# Side-chain chemistry at a nanobody interface with a Chloroflexota NUDIX protein

The site considered here, on a NUDIX domain-containing protein from Chloroflexota, poses a problem of mixed chemistry. Hydrophobic side chains lie among acidic, basic and amide groups, so a binder must cover nonpolar surface without leaving polar neighbours buried and unpartnered. All structures and outcomes below are computed, and none has been checked by experiment.

Target sequence: MTDRVSSAFMTQSSTILYDWTGAPVERLPSRIQCSASAFILNEQGHLLLQLRQDNRHWAMPGGRQDIGESITQTCVREVWEETGLRVRVKRLIGIYSDPTQFLVARYPGGEVVQICNMCFECEIIGGQLAISSESVDIGFYPPDALPEPVLLAHKIRIQDALAGAPQPFLR

Starting nanobody: QVQLQESGGGLVQPGGSLRLSCAASGSISSFYLMGWYRQPPGKQREWVATIFRDGRLFYADSVKGRFAISRDNAKNTVYLQMNDLKPEDTAVYYCNAFRNFQKSWGQGTQVTVSS

The two are predicted to dock like this:
């Protein structure tokens, strides 16, 4: 009982928050976490996605910012760690910070965090594609024929990346 | 819903050329991607070429250097110029358009490359 009441009061308007898969969140976020995600096309214009082991959803590479690095360094580092690819950041696609837009993550042990994500378009400059322990599968897919399911938060970023807008999206 | 209609298919000898057209019933400038797929006899549909809204062009390796995708936003039409056609290019060619995880498909046009 207590936890459900606390969650309702934290959402400012009693709005239920949903995590990046679309599942309702029962606990208040304990902190805000900065993260990066990477929109990466190969030479065929196909999008790099990985099938996450923890939730069995397809996602763009990315992850949490570490102390001592910039957010673009986070993007490059996470792509390398998760995929074996070296990339260079080309542009900012958008900033994604609205907790009502699937920007809540769950960690093992029950911690719930609110995400502030910067999504970058990146260019492959080297490396060799390799699956990491965090993923079940990895590959490049036509952006109009992505595997399912894709994280809901990432579907928004993918559409923004494809829009060809002159300015980054502010979400 | 925007409707897509392909035309320009037919029978052609190896080494020949065809130009496929994909006419849309409405504005194509709003789609994020437009492109071509093909389904060879007895095989699964396969990707051929894509044009992004920002003008970037991408091709399957099997057609790169022989095929050219283009668009004319004023005519709401996407084209596929196919040169140096080979028997393995025989397929039904489909135009598609994509925005917001929604696809529109044409009915397809047959291309047959035969000696």
């Amino acid at each position: 009982m207590t936890d459900r009441v606390s969650s309702a009061f934290m959402t400012q308007s009693s709005t239920i928050l949903y995590d990046w898969t679309g599942a309702p969140v029962e606990r208040l976020p304990s902190r805000i976490q900065c993260s990066a995600s990477a929109f990466i096309l190969n030479e065929q214009g196909h999008l790099l996605l990985q099938l996450r082991q923890d939730n069995r959803h397809w996602a763009m590479p990315g992850g949490r910012q570490d102390i001592g690095e910039s957010i673009t360094q986070t993007c490059v580092r996470e792509v390398w760690e998760e995929t074996g690819l070296r990339v260079r950041v080309k542009r900012l696609i958008g900033i994604y910070s609205d907790p009502t837009q699937f920007l809540v993550a769950r960690y093992p042990g029950g911690e719930v965090v609110q995400i502030c994500n910067m999504c970058f378009e990146c260019e492959i400059i080297g490396g060799q594609l390799a699956i990491s322990s965090e993923s079940v599968d990895i590959g490049f897919y036509p952006p109009d024929a992505l595997p399912e399911p894709v994280l809901l938060a990432h579907k928004i970023r993918i559409q923004d990346a494809l829009a060809g807008a002159p300015q980054p999206f502010l979400r | 819903q925007v409707q897509l209609q392909e035309s320009g298919g037919g029978l052609v000898q190896p080494g020949g050329s065809l130009r496929l057209s994909c006419a849309a019933s409405g504005s194509i400038s709003s789609f994020y991607l437009m492109g071509w797929y093909r389904q060879p006899p007895g095989k699964q549909r396969e990707w051929v070429a894509t044009i992004f809204r920002d003008g970037r062009l991408f091709y399957a390796d099997s057609v790169k250097g022989r095929f050219a995708i283009s668009r004319d936003n004023a005519k709401n039409t996407v084209y596929l110029q196919m040169n140096d056609l080979k028997p393995e290019d025989t397929a039904v060619y489909y135009c598609n358009a994509f925005r917001n995880f929604q696809k529109s498909w044409g009915q397809g046009t047959q291309v047959t490359v035969s000696s």

Numbering is sequential along each chain and follows no antibody scheme. The nanobody faces a target helix bearing Lys155 to Ala163, a loop around Asp144, and a strand and turn from Leu41 to His46. Each step alters the incumbent, the best design so far, and is judged against it.

## 1. Phe52Tyr and Arg56Met

In the binder's CDR2, Phe52 packs against target Leu41 and Leu162, while Arg56 forms a salt bridge with Glu121, close to the like charges of Lys90 and Arg91. With Phe52Tyr and Arg56Met, the predicted hold on the target loosens greatly.

No reliable binding arrangement emerges. Methionine cannot form the salt bridge, and tyrosine brings a hydroxyl to a hydrophobic patch, so either could be responsible.

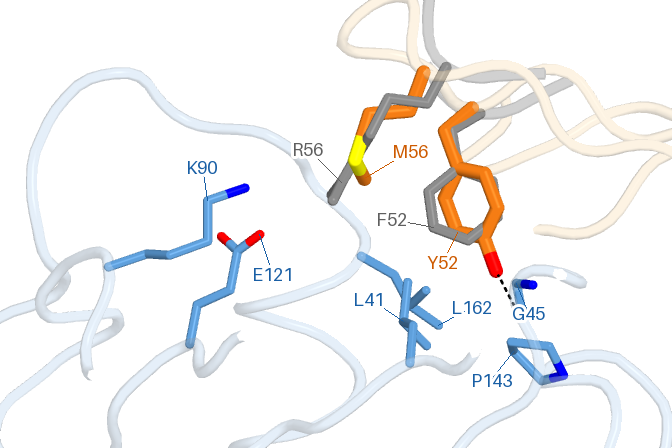
Phe52Tyr and Arg56Met near target Leu41, Lys90, Glu121 and Leu162, with old side chains in gray, new ones in orange and target residues in blue. The close-ups each come from a single predicted structure, whose polar contacts are dashed; the text counts only contacts that most of the models share.

## 2. Arg99Leu

Arg99, in CDR3, only grazes target Gln159. After Arg99Leu, the binder is predicted to hold on about as tightly as the incumbent, which stays.

Leucine makes no lasting contact, and the backbone of binder Asn100 loses a hydrogen bond to Gln159. Neither that bond nor the arginine appears to contribute much.

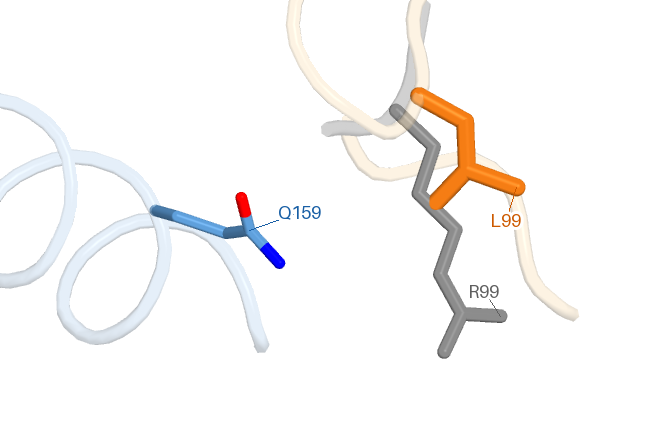
Arg99Leu beside target Gln159.

## 3. Phe101Trp

Phe101, also in CDR3, rests on Lys155 and Gln159 of the target helix. With Phe101Trp, predicted binding improves, and the variant becomes the incumbent.

Tryptophan keeps those contacts and also reaches target Leu146 and Ile158. Its larger ring probably covers hydrophobic surface that phenylalanine leaves exposed.

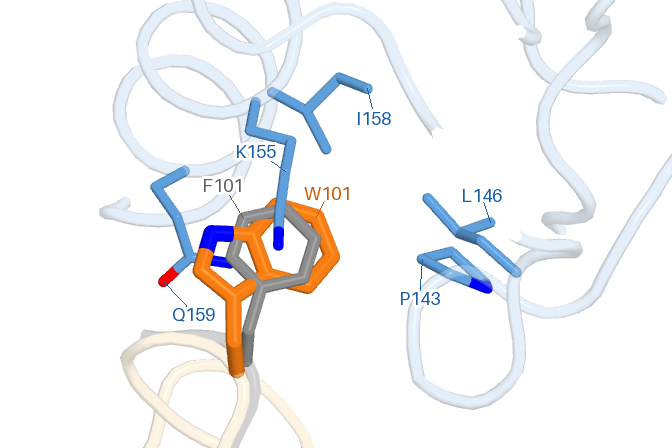
Phe101Trp among target Leu146, Lys155, Ile158 and Gln159.

## 4. Phe52Tyr and Phe58Tyr

Both changes add a hydroxyl to a CDR2 ring: Phe52 touches target Leu41 and Leu162, and Phe58 lies along Glu43, Gln44 and Gly45. In the model, the Phe52Tyr and Phe58Tyr variant binds far less strongly than the incumbent.

Both rings keep their partners, and Tyr52 even gains a hydrogen bond to the backbone of target Gly45, so the contacts do not explain the loss. Burying a hydroxyl may cost more than the bond repays. Tyr52 also features in step 1, but never alone.

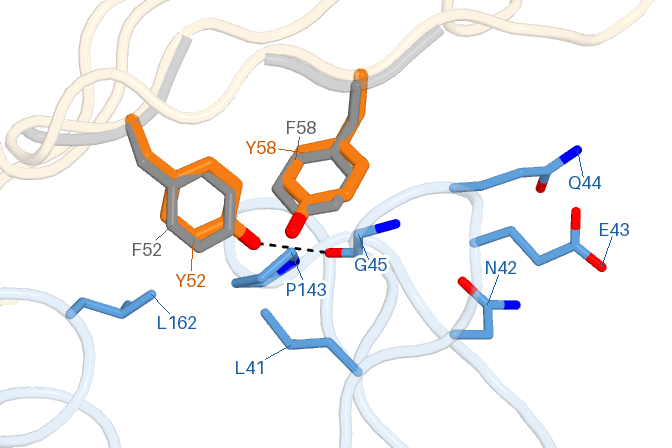
Phe52Tyr and Phe58Tyr near target Leu41, Glu43, Gln44, Gly45 and Leu162.

## 5. Phe31Glu and Met34Ser

Neither of these CDR1 residues is in sustained contact with the target. Phe31Glu and Met34Ser together are predicted to make a tighter binder, and both are carried forward.

The new side chains are equally out of contact. An indirect effect on loop shape is possible, but the interface offers no explanation, and neither change can be credited separately.

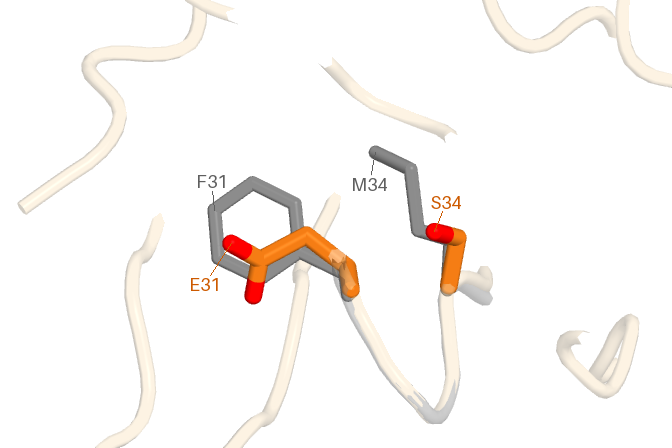
Phe31Glu and Met34Ser, with no target residue close enough to be drawn.

## 6. Leu33Arg and Phe98Leu

Leu33 of CDR1 sits against target Pro143, Asp144 and Leu162, and Phe98 of CDR3 against Asp144. With Leu33Arg and Phe98Leu, the computed hold loosens sharply.

The model finds no dependable placement for the binder. Although arginine might pair with Asp144, it is long and charged for a space lined by proline and leucine. The loss of the ring at 98 may also contribute.

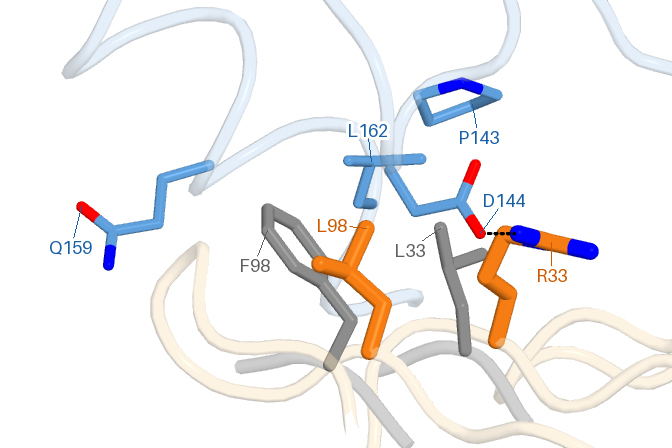
Leu33Arg and Phe98Leu near target Pro143, Asp144 and Leu162.

## 7. Ser29Ile and Asn96Lys

Ser29 of CDR1 has no stable target contact, whereas Asn96 of CDR3 hydrogen-bonds to target Asp144. After Ser29Ile and Asn96Lys, the binder is expected to hold on more tightly, and it becomes the incumbent.

Ile29 stays clear of the target. Lys96 packs against Asp144, forms a salt bridge with it and hydrogen-bonds to its backbone. Elsewhere, the binder's Asn100 gains packing and a hydrogen bond with target Gln159, and Trp101 bonds to the backbone of Lys155, while Tyr32 loses touch with Gln159, Leu162 and Ala163. Charge pairing is the most plausible source of the gain, although the lysine is not tested alone.

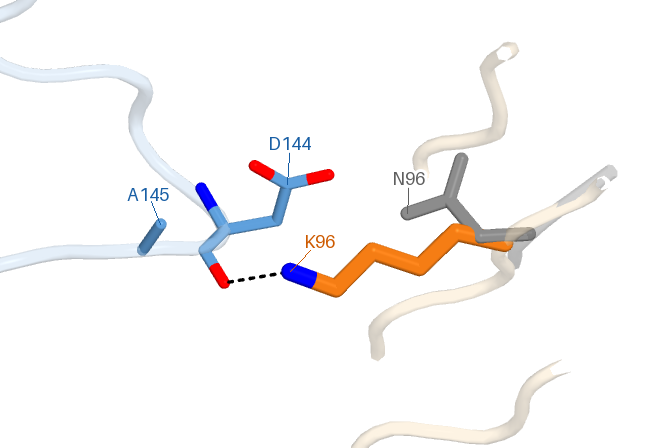
Asn96Lys beside target Asp144 and Ala145.

## 8. Trp101Ser

The binder's Trp101 now packs against target Leu146, Lys155 and Ile158 and hydrogen-bonds to the Lys155 backbone. With Trp101Ser, predicted binding suffers, and the incumbent stands.

Serine merely brushes Lys155 and Gln159, and binder Asn100 loses its bond to Gln159. As a lone change, this supports the inference from step 3 that the position needs a large ring to cover its hydrophobic neighbours.

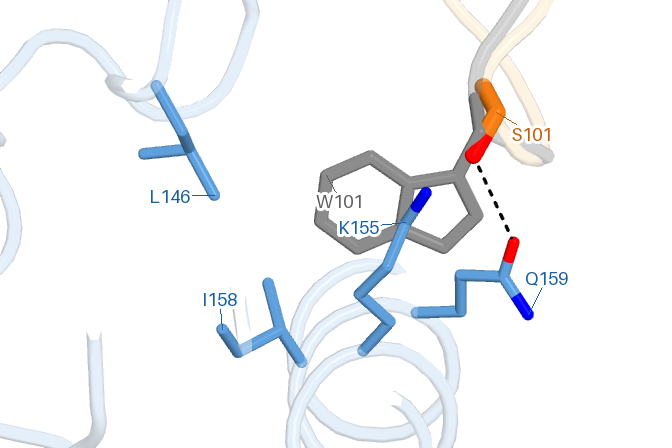
Trp101Ser among target Leu146, Lys155, Ile158 and Gln159.

## 9. Asn100His

Asn100 of CDR3 both packs against and hydrogen-bonds to target Gln159. In the model, the Asn100His variant binds about as strongly as the incumbent and does not replace it.

Histidine keeps the packing without the bond, and binder Trp101 loses its bond to the target's Lys155 backbone. These bonds seem to add little, perhaps because water can satisfy the same groups.

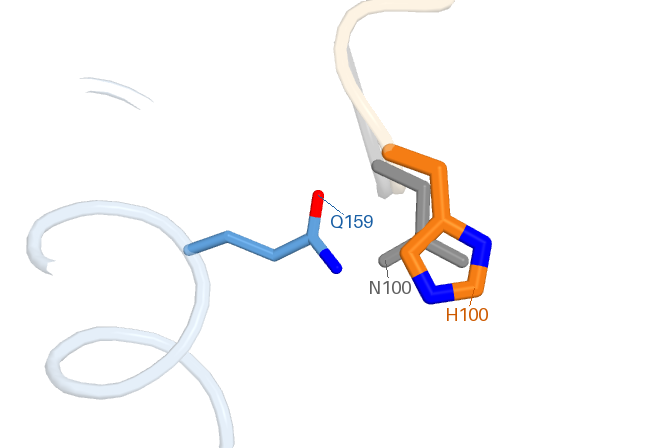
Asn100His beside target Gln159.

## 10. Phe58Ile and Phe98Pro

The binder's Phe58 covers target Glu43 to Gly45, and Phe98 leans on Asp144. Phe58Ile and Phe98Pro are predicted to make a much looser binder.

The variant has no well-defined position on the target. Two flat packing surfaces vanish together, and proline also constrains the CDR3 backbone and removes its amide hydrogen at that position; these effects cannot be separated.

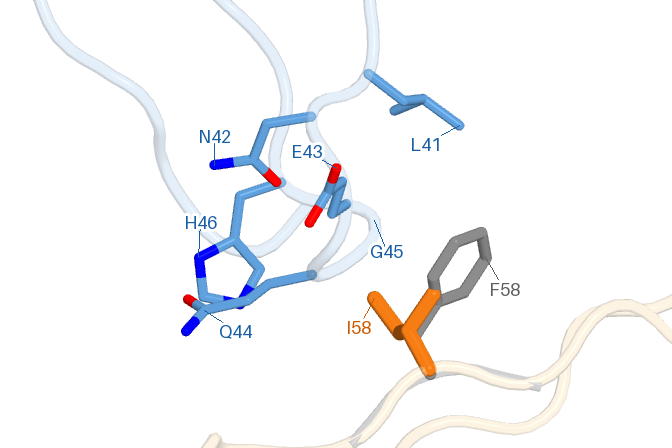
Phe58Ile near target Glu43, Gln44 and Gly45, with the variant laid onto the earlier design's pose.

## 11. Asn100Gln

This change lengthens the binder amide that packs against and bonds to target Gln159. With Asn100Gln, the predicted hold is essentially unchanged, and asparagine is retained.

Glutamine, like histidine, preserves the packing but not the bond, again suggesting that the bond is dispensable.

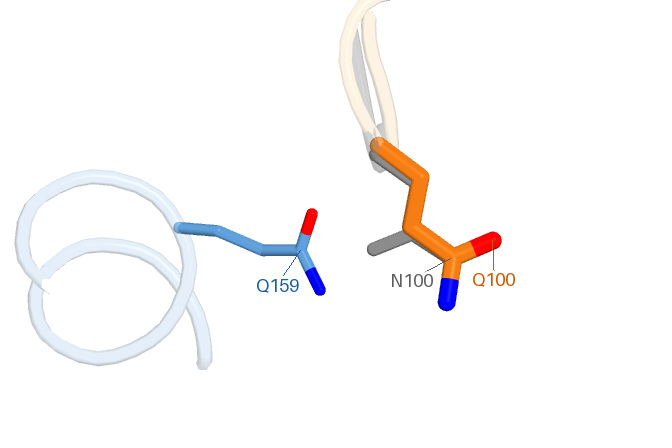
Asn100Gln beside target Gln159.

## 12. Leu33Ile and Trp101Met

Binder Leu33 touches target Pro143, Asp144 and Leu162, while Trp101 spans Leu146, Lys155 and Ile158. After Leu33Ile and Trp101Met, the binder is expected to hold on far more loosely than the incumbent.

Ile33 retains only Leu162, and Met101 scarcely reaches Gln159. Around target Asp144, binder Tyr37 loses its packing and Lys96 its bond to the backbone, while Asn100 loses its bond to Gln159. New contacts from binder Phe98 to Pro143 and from Lys103 to the Asp144 backbone do not compensate. Both replacements are hydrophobic, which suggests that shape matters as well.

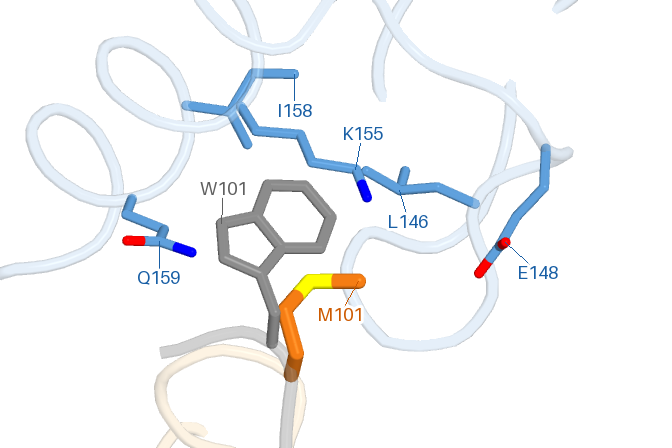
Trp101Met near target Leu146, Lys155, Ile158 and Gln159.

## 13. Phe58Val and Phe98Val

The binder rings lying on target Glu43 to Gly45 and on Asp144 both give way to a small branched side chain. With Phe58Val and Phe98Val, predicted binding suffers severely.

Again no trustworthy complex emerges. Since proline is absent here, backbone constraint is not needed for such a collapse, and losing one or both rings may suffice.

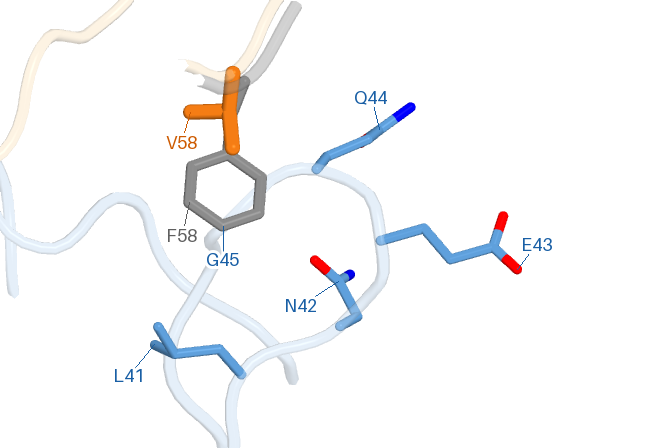
Phe58Val near target Glu43, Gln44 and Gly45.

## 14. Arg56Asn and Phe58Thr

In CDR2, Arg56 pairs with target Glu121 and Phe58 covers Glu43 to Gly45. The Arg56Asn and Phe58Thr variant is modelled as binding much less strongly than the incumbent.

Asn56 falls out of contact. Thr58 touches Gln44 and Gly45 and bonds to the Gln44 backbone but misses Glu43, while binder Phe52 gains contact with Gly45. These additions probably cannot replace the salt bridge and ring together, even with the repulsion from target Lys90 and Arg91 removed.

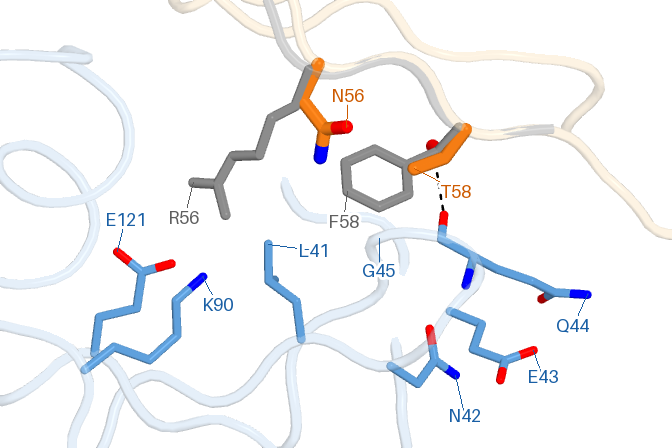
Arg56Asn and Phe58Thr near target Glu43, Gln44, Gly45, Lys90 and Glu121.

## 15. Phe58Tyr and Trp101Leu

Binder Phe58 lies on the target's Glu43 to Gly45 turn, and Trp101 on Leu146, Lys155 and Ile158. Phe58Tyr and Trp101Leu are predicted to make a far looser binder.

Tyr58 keeps the same partners, whereas Leu101 touches only Lys155. The lost tryptophan contacts are the visible cause, but Tyr58 also accompanies the large loss in step 4 and may share the blame.

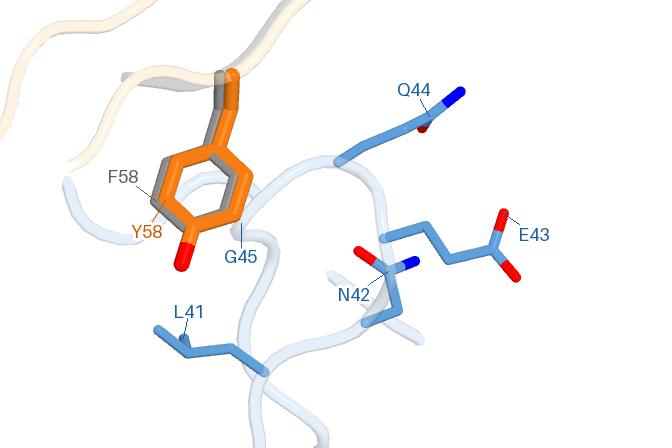
Phe58Tyr near target Glu43, Gln44 and Gly45.

## 16. Phe98Tyr and Asn100Thr

In CDR3, Phe98 packs against target Asp144, and Asn100 touches and bonds to Gln159. With Phe98Tyr and Asn100Thr, the predicted hold loosens, and the incumbent stands.

Both new residues keep their packing, Thr100 lacks the hydrogen bond, and binder Trp101 gains contact with target Val150. Because steps 9 and 11 lose that bond harmlessly, the added hydroxyl at 98 or the branching of threonine is a likelier cause, though the contacts do not decide it.

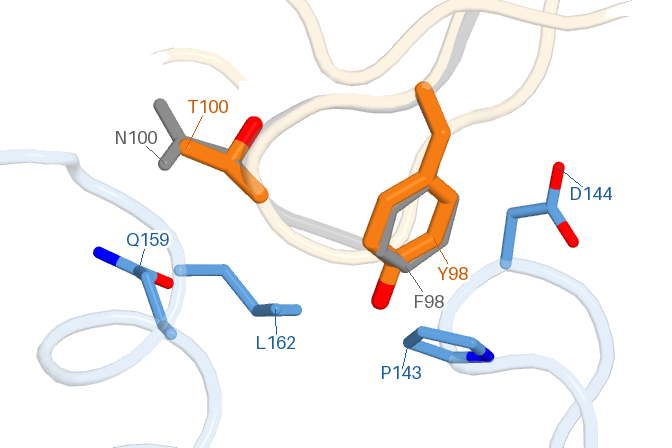
Phe98Tyr and Asn100Thr near target Pro143, Asp144 and Gln159.

## What the target asks of a binder

The best design is that of step 7, which carries Ser29Ile, Phe31Glu, Met34Ser, Asn96Lys and Phe101Trp. It is predicted to bind far better than the starting nanobody, through a confidently modelled interface.

Final nanobody: QVQLQESGGGLVQPGGSLRLSCAASGSIISEYLSGWYRQPPGKQREWVATIFRDGRLFYADSVKGRFAISRDNAKNTVYLQMNDLKPEDTAVYYCKAFRNWQKSWGQGTQVTVSS

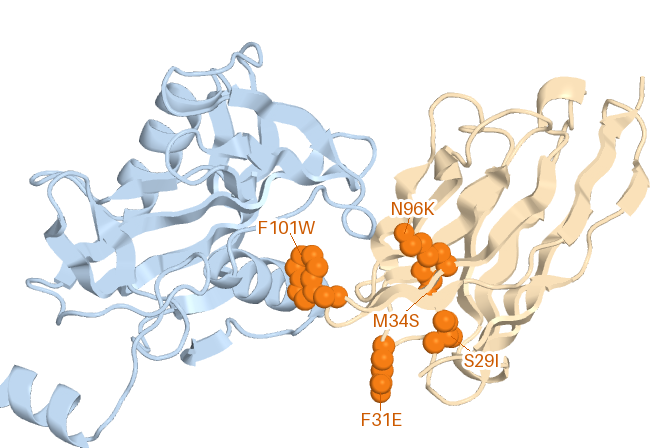
The final complex, with the target in pale blue, the binder in pale orange and side chains that differ from the start as orange spheres.

The predictions most clearly favor tryptophan at binder position 101, reaching target Leu146, Lys155 and Ile158. They also favor surrounding target Asp144 with a lysine at 96, a hydrogen bond from framework Tyr37, and packing from Leu33 and Phe98. Phenylalanine is preferred at 52, against target Leu41 and Leu162, and at 58, along Glu43 to Gly45, with arginine at 56 pairing with Glu121. Apart from position 101, these preferences rest on paired changes or on contacts alone. Binder Trp47, on target Gln44 and His46, and Arg53, bonded to the Ala163 backbone, complete the interface but are untested.

Positions 99 and 100 tolerate the single replacements tried, and the CDR1 changes are retained without a contact to explain them. The predictions argue against smaller side chains at 101 and, less directly, against shrinking or hydroxylating the interface phenylalanines, placing charge or earlier branching at 33, and giving up the salt bridge at 56. Overall they favor closely fitting nonpolar side chains and paired charges over the simple addition of hydrogen bonds.